The target was a putative pterin-4-alpha-carbinolamine dehydratase from Actinomycetota.

Target sequence: MAWHEEGSALVQDYEFGDFAGAIRFVNEVARLAEAKGHHPDILIHGWNKVRLTLSTHTSGTVTDLDRGLAADIDDL

Starting antibody Fv, with each chain numbered sequentially: VH: EVKLLESGGGLVQPGGSLKLSCAASGFTFSNTYMNWVRQAPGKGLEWIGEINSDGDTTNYTPSLKDKFIISRDNAKNTLYLQMIKVRSEDTALYYCVRERVRVPQLASWGQGTLVTVSA VL: QAVVTQESALTTSPGETVTLTCRSSTGAVTKSHDVNWVQEKPDHLFTGLIGGNGSRVPGVPARFSGSLIGDKAALTITGAQTEDEAIYFCALLYSALYVFGGGTKLTVL

Modelled complex:
Amino acid sequence: MAWHEEGSALVQDYEFGDFAGAIRFVNEVARLAEAKGHHPDILIHGWNKVRLTLSTHTSGTVTDLDRGLAADIDDL
Amino acid sequence: EVKLLESGGGLVQPGGSLKLSCAASGFTFSNTYMNWVRQAPGKGLEWIGEINSDGDTTNYTPSLKDKFIISRDNAKNTLYLQMIKVRSEDTALYYCVRERVRVPQLASWGQGTLVTVSA
Amino acid sequence: QAVVTQESALTTSPGETVTLTCRSSTGAVTKSHDVNWVQEKPDHLFTGLIGGNGSRVPGVPARFSGSLIGDKAALTITGAQTEDEAIYFCALLYSALYVFGGGTKLTVL
Repeated sequence: MAWHEEGSALVQDYEFGDFAGAIRFVNEVARLAEAKGHHPDILIHGWNKVRLTLSTHTSGTVTDLDRGLAADIDDL
Repeated sequence: EVKLLESGGGLVQPGGSLKLSCAASGFTFSNTYMNWVRQAPGKGLEWIGEINSDGDTTNYTPSLKDKFIISRDNAKNTLYLQMIKVRSEDTALYYCVRERVRVPQLASWGQGTLVTVSA
Repeated sequence: QAVVTQESALTTSPGETVTLTCRSSTGAVTKSHDVNWVQEKPDHLFTGLIGGNGSRVPGVPARFSGSLIGDKAALTITGAQTEDEAIYFCALLYSALYVFGGGTKLTVL
């Protein structure tokens, strides 16, 4: 699946084999976010699903920080 | 182009130690899990273990846990395998494998480096 | 430790559909096993084909597909080609530990 815009955010949904797989992915997303100083909303739901929402609250729009983090996450 | 190049293999005596290296290029090394897999002559594949992106978490096949130490240097784009007190059954081709955790996939493999354990 | 079992050898012909299977000694293969398929060509040239949820590794031809059939994992090659002659390994994930099957030698005649 590709990132898509919802309002002022980039959104992507993921499904894993189990909860442990979802957690491993979320931990890697968290590492990238900390390194970049730019943090997504992270939702783990349905025990094996993850939704990521990337936005820049100060500008109210999708920015190059959002797109940069999305590209890094796509590389995981 | 993803490239993984193992090195450091060779002849080692039983009870000896050896450190293998894997040079990585063509992807963001610090964003990936890395694995070591081996293949003994005429045998199938045996997974040795994995290391996470930061290098702070490792998992090993339980029977191999005390024989190997996996580490990485993200500044040098290099994965390592320290072999401890080798035995003849450790004779094998050793492969470096890139793992993508997003999907997850054992996606890219090196050509292997041969370790021969002989008295 | 779990044992992962594959057919030792299969023969097919160009254009045919062939299915390789992968069985776990612990029971049914599920999504939590993050089934992987890996191809070995001479001399020890390994490439990843299929990962978790049946996802193809980028660059892998669409004729390769992964699925769960009954209690087993399956690799299906739809329209086999002569270059598909190779050894195919499956790997199953058990609580962060991968275990490989013994490999299936596929001959394409």

Every structure described here, and every gain, loss or tie in binding, came from computation rather than measurement.

The first candidate was VH N31R. The original asparagine hydrogen-bonded to the target's Arg31 and rested against Leu76. Predicted affinity was essentially unchanged, so the starting design remained the incumbent. The arginine reached target Leu32 and formed salt bridges with Asp72 and Asp75, but the old contacts went, as did a bond from the VH Ser30 backbone to target Arg31. Gains and losses apparently cancelled.

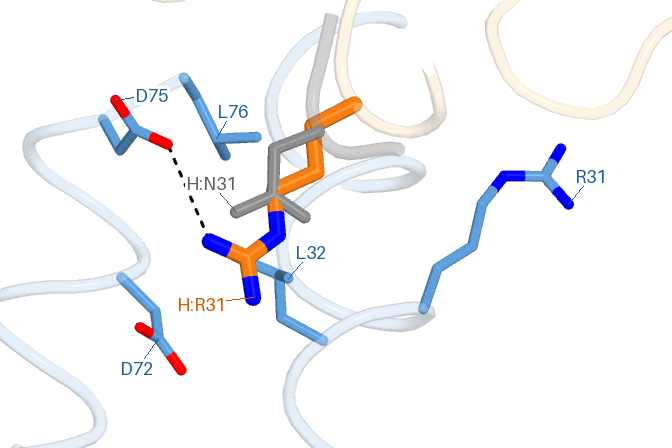
VH N31R, with the old side chain in gray, the new one in orange, and target Arg31, Leu32, Asp72, Asp75 and Leu76 in blue. Only one of the repeated predictions is pictured each time, with dashes for its possible hydrogen bonds; the discussion ignores those that don't recur across predictions.

Next came VH V101N and R102Y, both in CDR-H3. Val101 lay against target Glu28, while Arg102 packed among Tyr14, Phe25, Asp74 and Leu76 and hydrogen-bonded to the Asp74 backbone. Predicted binding was far weaker. The antibody could not be placed reliably, so there were no new contacts to interpret.

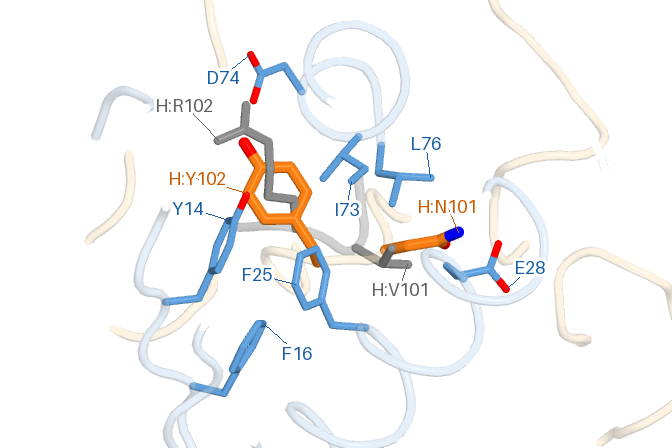
VH V101N and R102Y, with target residues including Tyr14, Phe25, Glu28 and Asp74.

VL D34S replaced an aspartate that formed a salt bridge with target Arg24. It was predicted to be harmless, and the incumbent stayed. The serine only grazed Gly17, but VH Glu50 now paired with Arg24, which may have made up the loss.

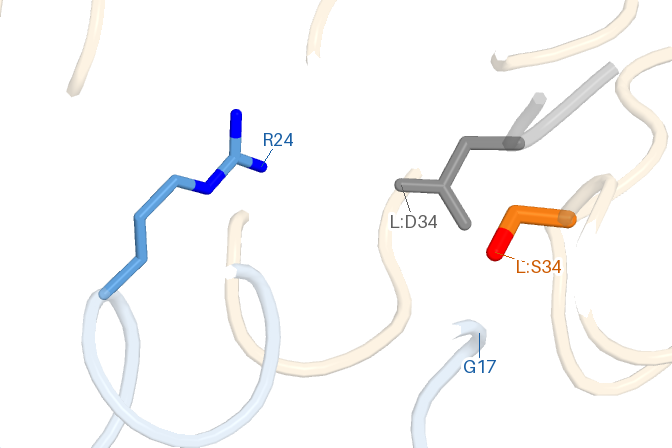
VL D34S, with target Gly17 and Arg24.

Another candidate combined VH T28H with R102Y. Thr28 only brushed target Asp75, whereas Arg102 had its broad contact around Phe25 and Asp74. The pair came out far behind in the prediction, without a dependable binding geometry. Suspicion fell on the shared R102Y, since tyrosine lacks arginine's charge and flexibility, though it was never tested alone.

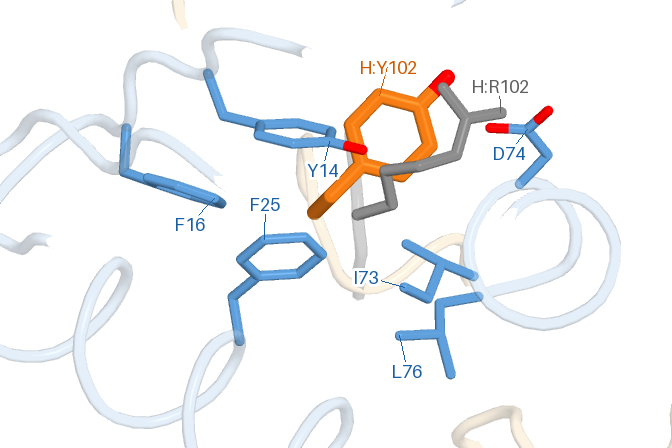
VH R102Y, with target residues including Tyr14, Phe25, Asp74 and Leu76.

VH N31D was then paired with VL K31S. The asparagine touched target Arg31 and Leu76, and the lysine formed a salt bridge with Glu15. Predicted affinity fell, and the modelled placement was uncertain. An aspartate near the target's acidic Asp72 and Asp75 might have been repelled where arginine was tolerated, but losing the lysine could equally have been responsible.

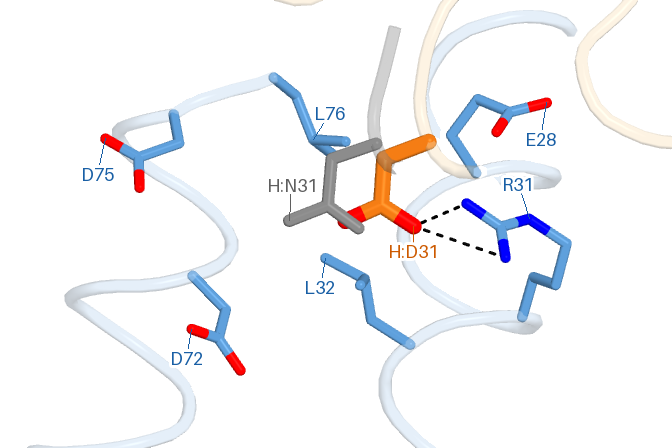
VH N31D, with target residues including Arg31, Asp72 and Asp75.

VH R100H and VL L93Y changed two residues that made only glancing contact, the arginine with target Asp74, Asp75 and Leu76, and the leucine with Arg24. This candidate was predicted to bind more tightly and became the incumbent. His100 hydrogen-bonded to the Asp75 backbone and packed against Leu76, while Tyr93 lay against Arg24 and hydrogen-bonded to it. Salt bridges also appeared from VH Glu50 to Arg24 and from VH Arg98 to Asp75. Rings carrying polar groups can pack and bond at once, which plausibly helped, although the credit could not be divided.

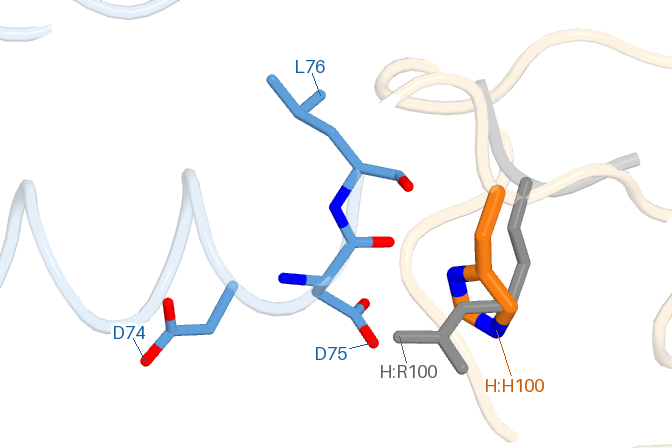
VH R100H, with target Asp74, Asp75 and Leu76.

On that background came VH R98Y and VL S95N. Arg98 held target Asp75 by both side chain and backbone, and Ser95 used its own backbone to bond to Asp18. The design came out behind in the prediction. Asn95 kept its bond, but Tyr98 scarcely reached Asp75, and the bridge from VL Lys31 to Glu15 disappeared. Lost charge pairing was the likeliest explanation.

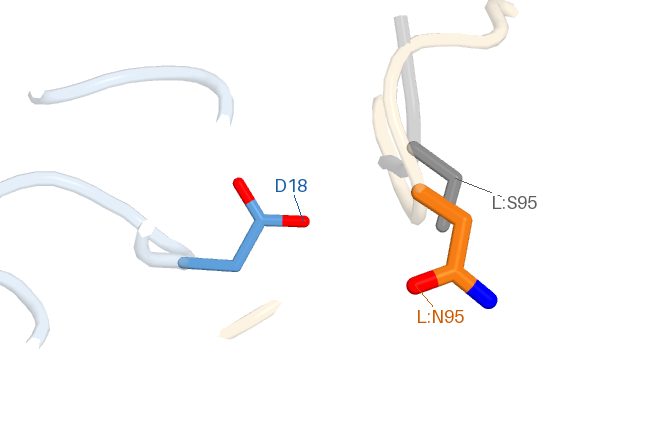
VL S95N, with target Asp18.

VH E50Y and VL Y98R both concerned target Arg24, which the glutamate held in a salt bridge and the tyrosine touched lightly. Predicted affinity fell sharply. Neither new residue engaged the target well, and VH Glu99, VH Val101 and VL Tyr93 lost interactions with Arg24. Removing an acid while adding a positive charge probably made the surroundings inhospitable to that arginine.

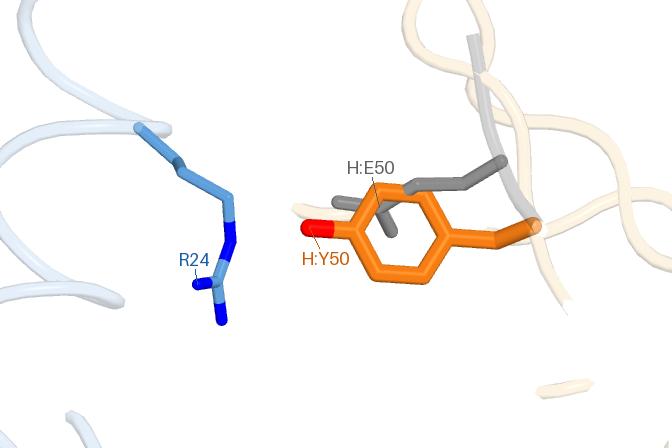
VH E50Y, with target Arg24.

The next substitutions were VH R102W and VL S32I. Arg102 still contacted target Phe25, Asp74 and Leu76, and Ser32 sat against Gly17. Together they were predicted to be very harmful, and no trustworthy complex emerged. The result matched those with tyrosine at VH 102, suggesting that a rigid aromatic could not stand in for arginine, though the isoleucine may have contributed.

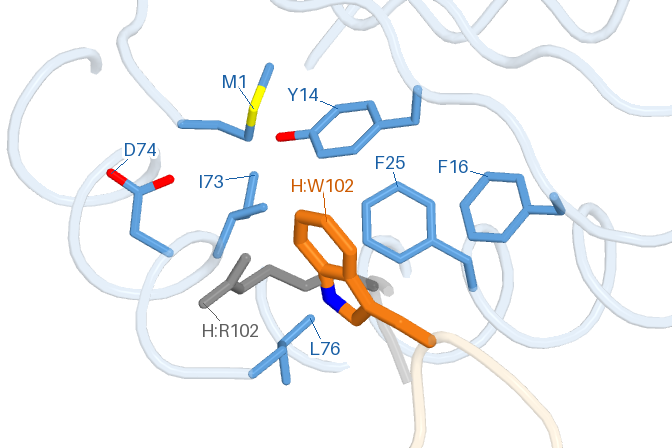
VH R102W, with target residues including Tyr14, Phe25, Asp74 and Leu76.

VL S95A and Y98A trimmed a serine whose backbone bonded to target Asp18 and a tyrosine at the fringe of Arg24. Predicted binding was much weaker. Neither alanine kept a stable contact, and VL Tyr93 lost its hold on Arg24. Because both candidates that replaced VL Tyr98 disturbed Tyr93, the former may have been supporting its neighbor.

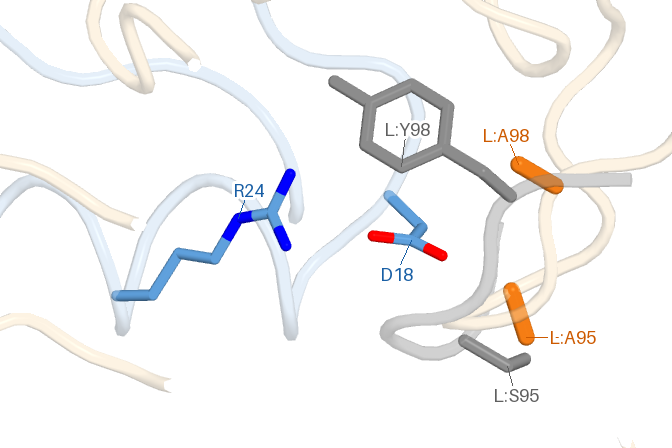
VL S95A and Y98A, with target Asp18 and Arg24.

VH S53H was tried with VH P104E. The serine hydrogen-bonded to target Glu28 and Arg31, and the proline just skimmed Arg24. This candidate was predicted to bind far more weakly, and its position on the target was unresolved. Histidine may have been too bulky for the serine's place, but the two effects could not be separated.

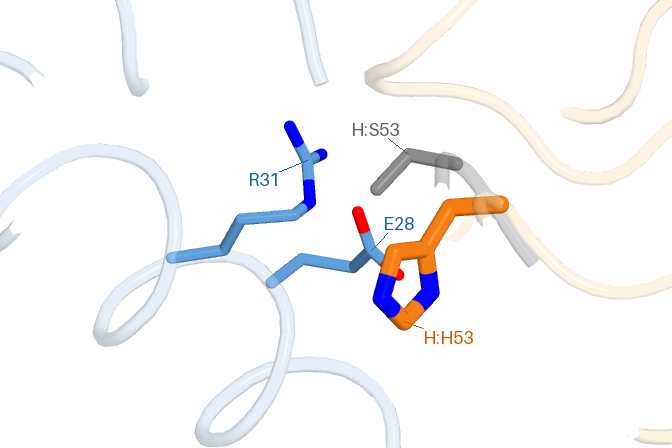
VH S53H, with target Glu28 and Arg31.

VH E99A and VL Y94F replaced a glutamate bridged to target Arg24 and a tyrosine in faint contact with Asp18. Predicted affinity fell. Neither replacement touched the target consistently, VH Asn31 let go of target Arg31 and Leu32, and VH Arg98 lost its bridge to Asp75. Removing a charged partner of Arg24 seemed the more probable cause.

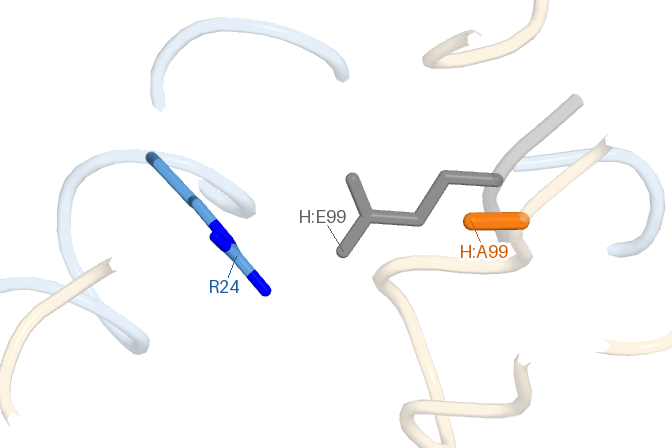
VH E99A, with target Arg24.

VH P104L changed only the proline that skimmed target Arg24. It came out ahead in the prediction and took over as the incumbent. The leucine packed against target Phe16, a natural hydrophobic partner. Elsewhere, VH Asp54 gained a salt bridge to target Arg31, and the backbones of VH Arg102 and VL Asn53's target partner Glu15 each gained a hydrogen bond, the former with target Leu76. Covering Phe16 probably helped, and removing proline may also have let the loop settle.

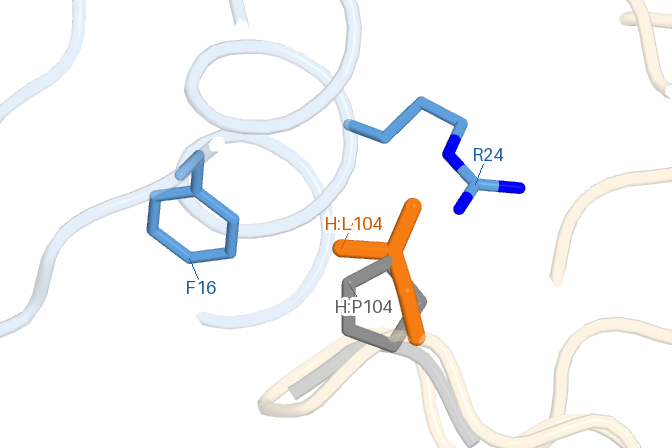
VH P104L, with target Phe16 and Arg24.

VH E99N then exchanged the glutamate bridged to target Arg24 for a neutral amide. Predicted binding was far weaker, with no credible placement of the antibody. This single substitution showed that Glu99 mattered in the model. Taken with the alanine result, it suggested that the position needed negative charge and that polarity was not enough.

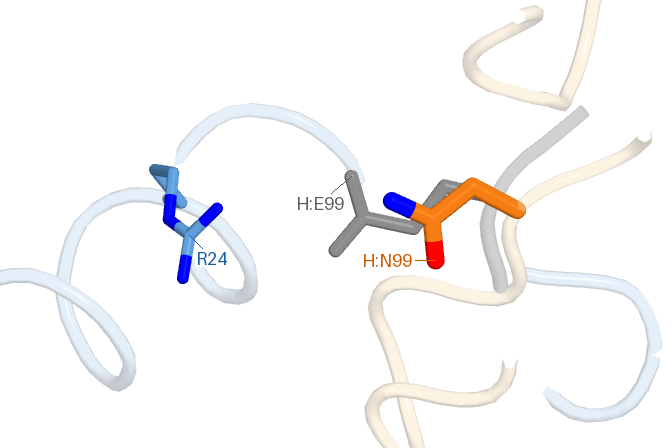
VH E99N, with target Arg24.

VH Y33V was combined with VL S32K. The tyrosine lay across target Arg24 and Glu28, and the serine hardly met Gly17 and Asp18. Predicted affinity rose, making this the new incumbent. Val33 kept the Glu28 contact, and Lys32 reached target Trp47. VH Asn52 now packed against target Arg31, and VH Val101 against Phe25 and Glu28. The smaller valine may have allowed a closer fit while lysine's long chain found an aromatic surface, but neither was tested alone.

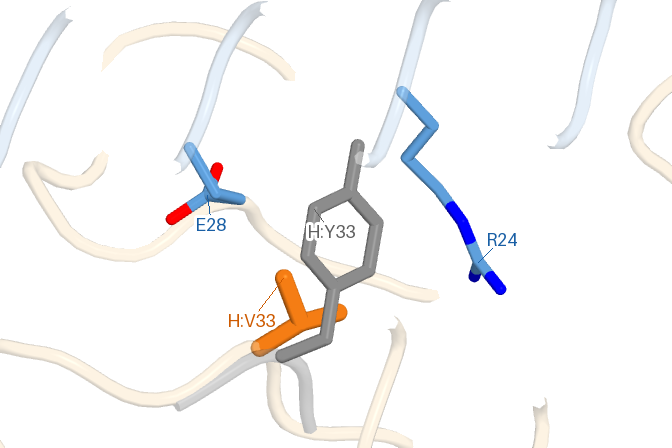
VH Y33V, with target Arg24 and Glu28.

That design was the best overall, carrying VH Y33V, R100H and P104L with VL S32K and L93Y. It had a confidently modelled interface and was predicted to bind far more tightly than the start.

Its sequence was: VH: EVKLLESGGGLVQPGGSLKLSCAASGFTFSNTVMNWVRQAPGKGLEWIGEINSDGDTTNYTPSLKDKFIISRDNAKNTLYLQMIKVRSEDTALYYCVREHVRVLQLASWGQGTLVTVSA VL: QAVVTQESALTTSPGETVTLTCRSSTGAVTKKHDVNWVQEKPDHLFTGLIGGNGSRVPGVPARFSGSLIGDKAALTITGAQTEDEAIYFCALYYSALYVFGGGTKLTVL

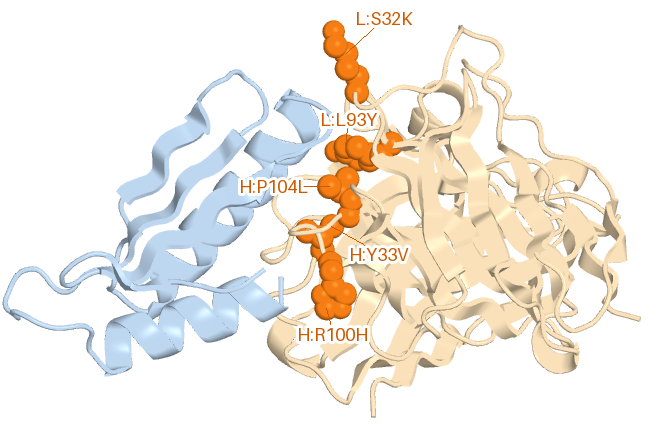
The final complex, with the target in pale blue, the binder in pale orange and side chains that differ from the start as orange spheres.

The predictions favored surrounding target Arg24 with acids, at VH 99 above all and also at VH 50, together with a tyrosine at VL 93. At the target's acidic C-terminus they favored VH Arg98 against Asp75, His100 against the Asp75 backbone and Leu76, and Arg102 reaching the Asp74 backbone past Tyr14 and Phe25. Leucine at VH 104 suited target Phe16. The best design also placed small residues, VH Val33 and Ser53, against Glu28, VH Asp54 and Asp56 against target Arg31, and VL Lys32 against Trp47.

The clearest thing to avoid was neutralizing VH Glu99. On the evidence of paired substitutions, the predictions also disfavored aromatics at VH 50, 98 or 102 and replacing VL Tyr98. Every predicted gain involved giving a barely engaged position a side chain that could reach the target, while leaving the central charged contacts in place.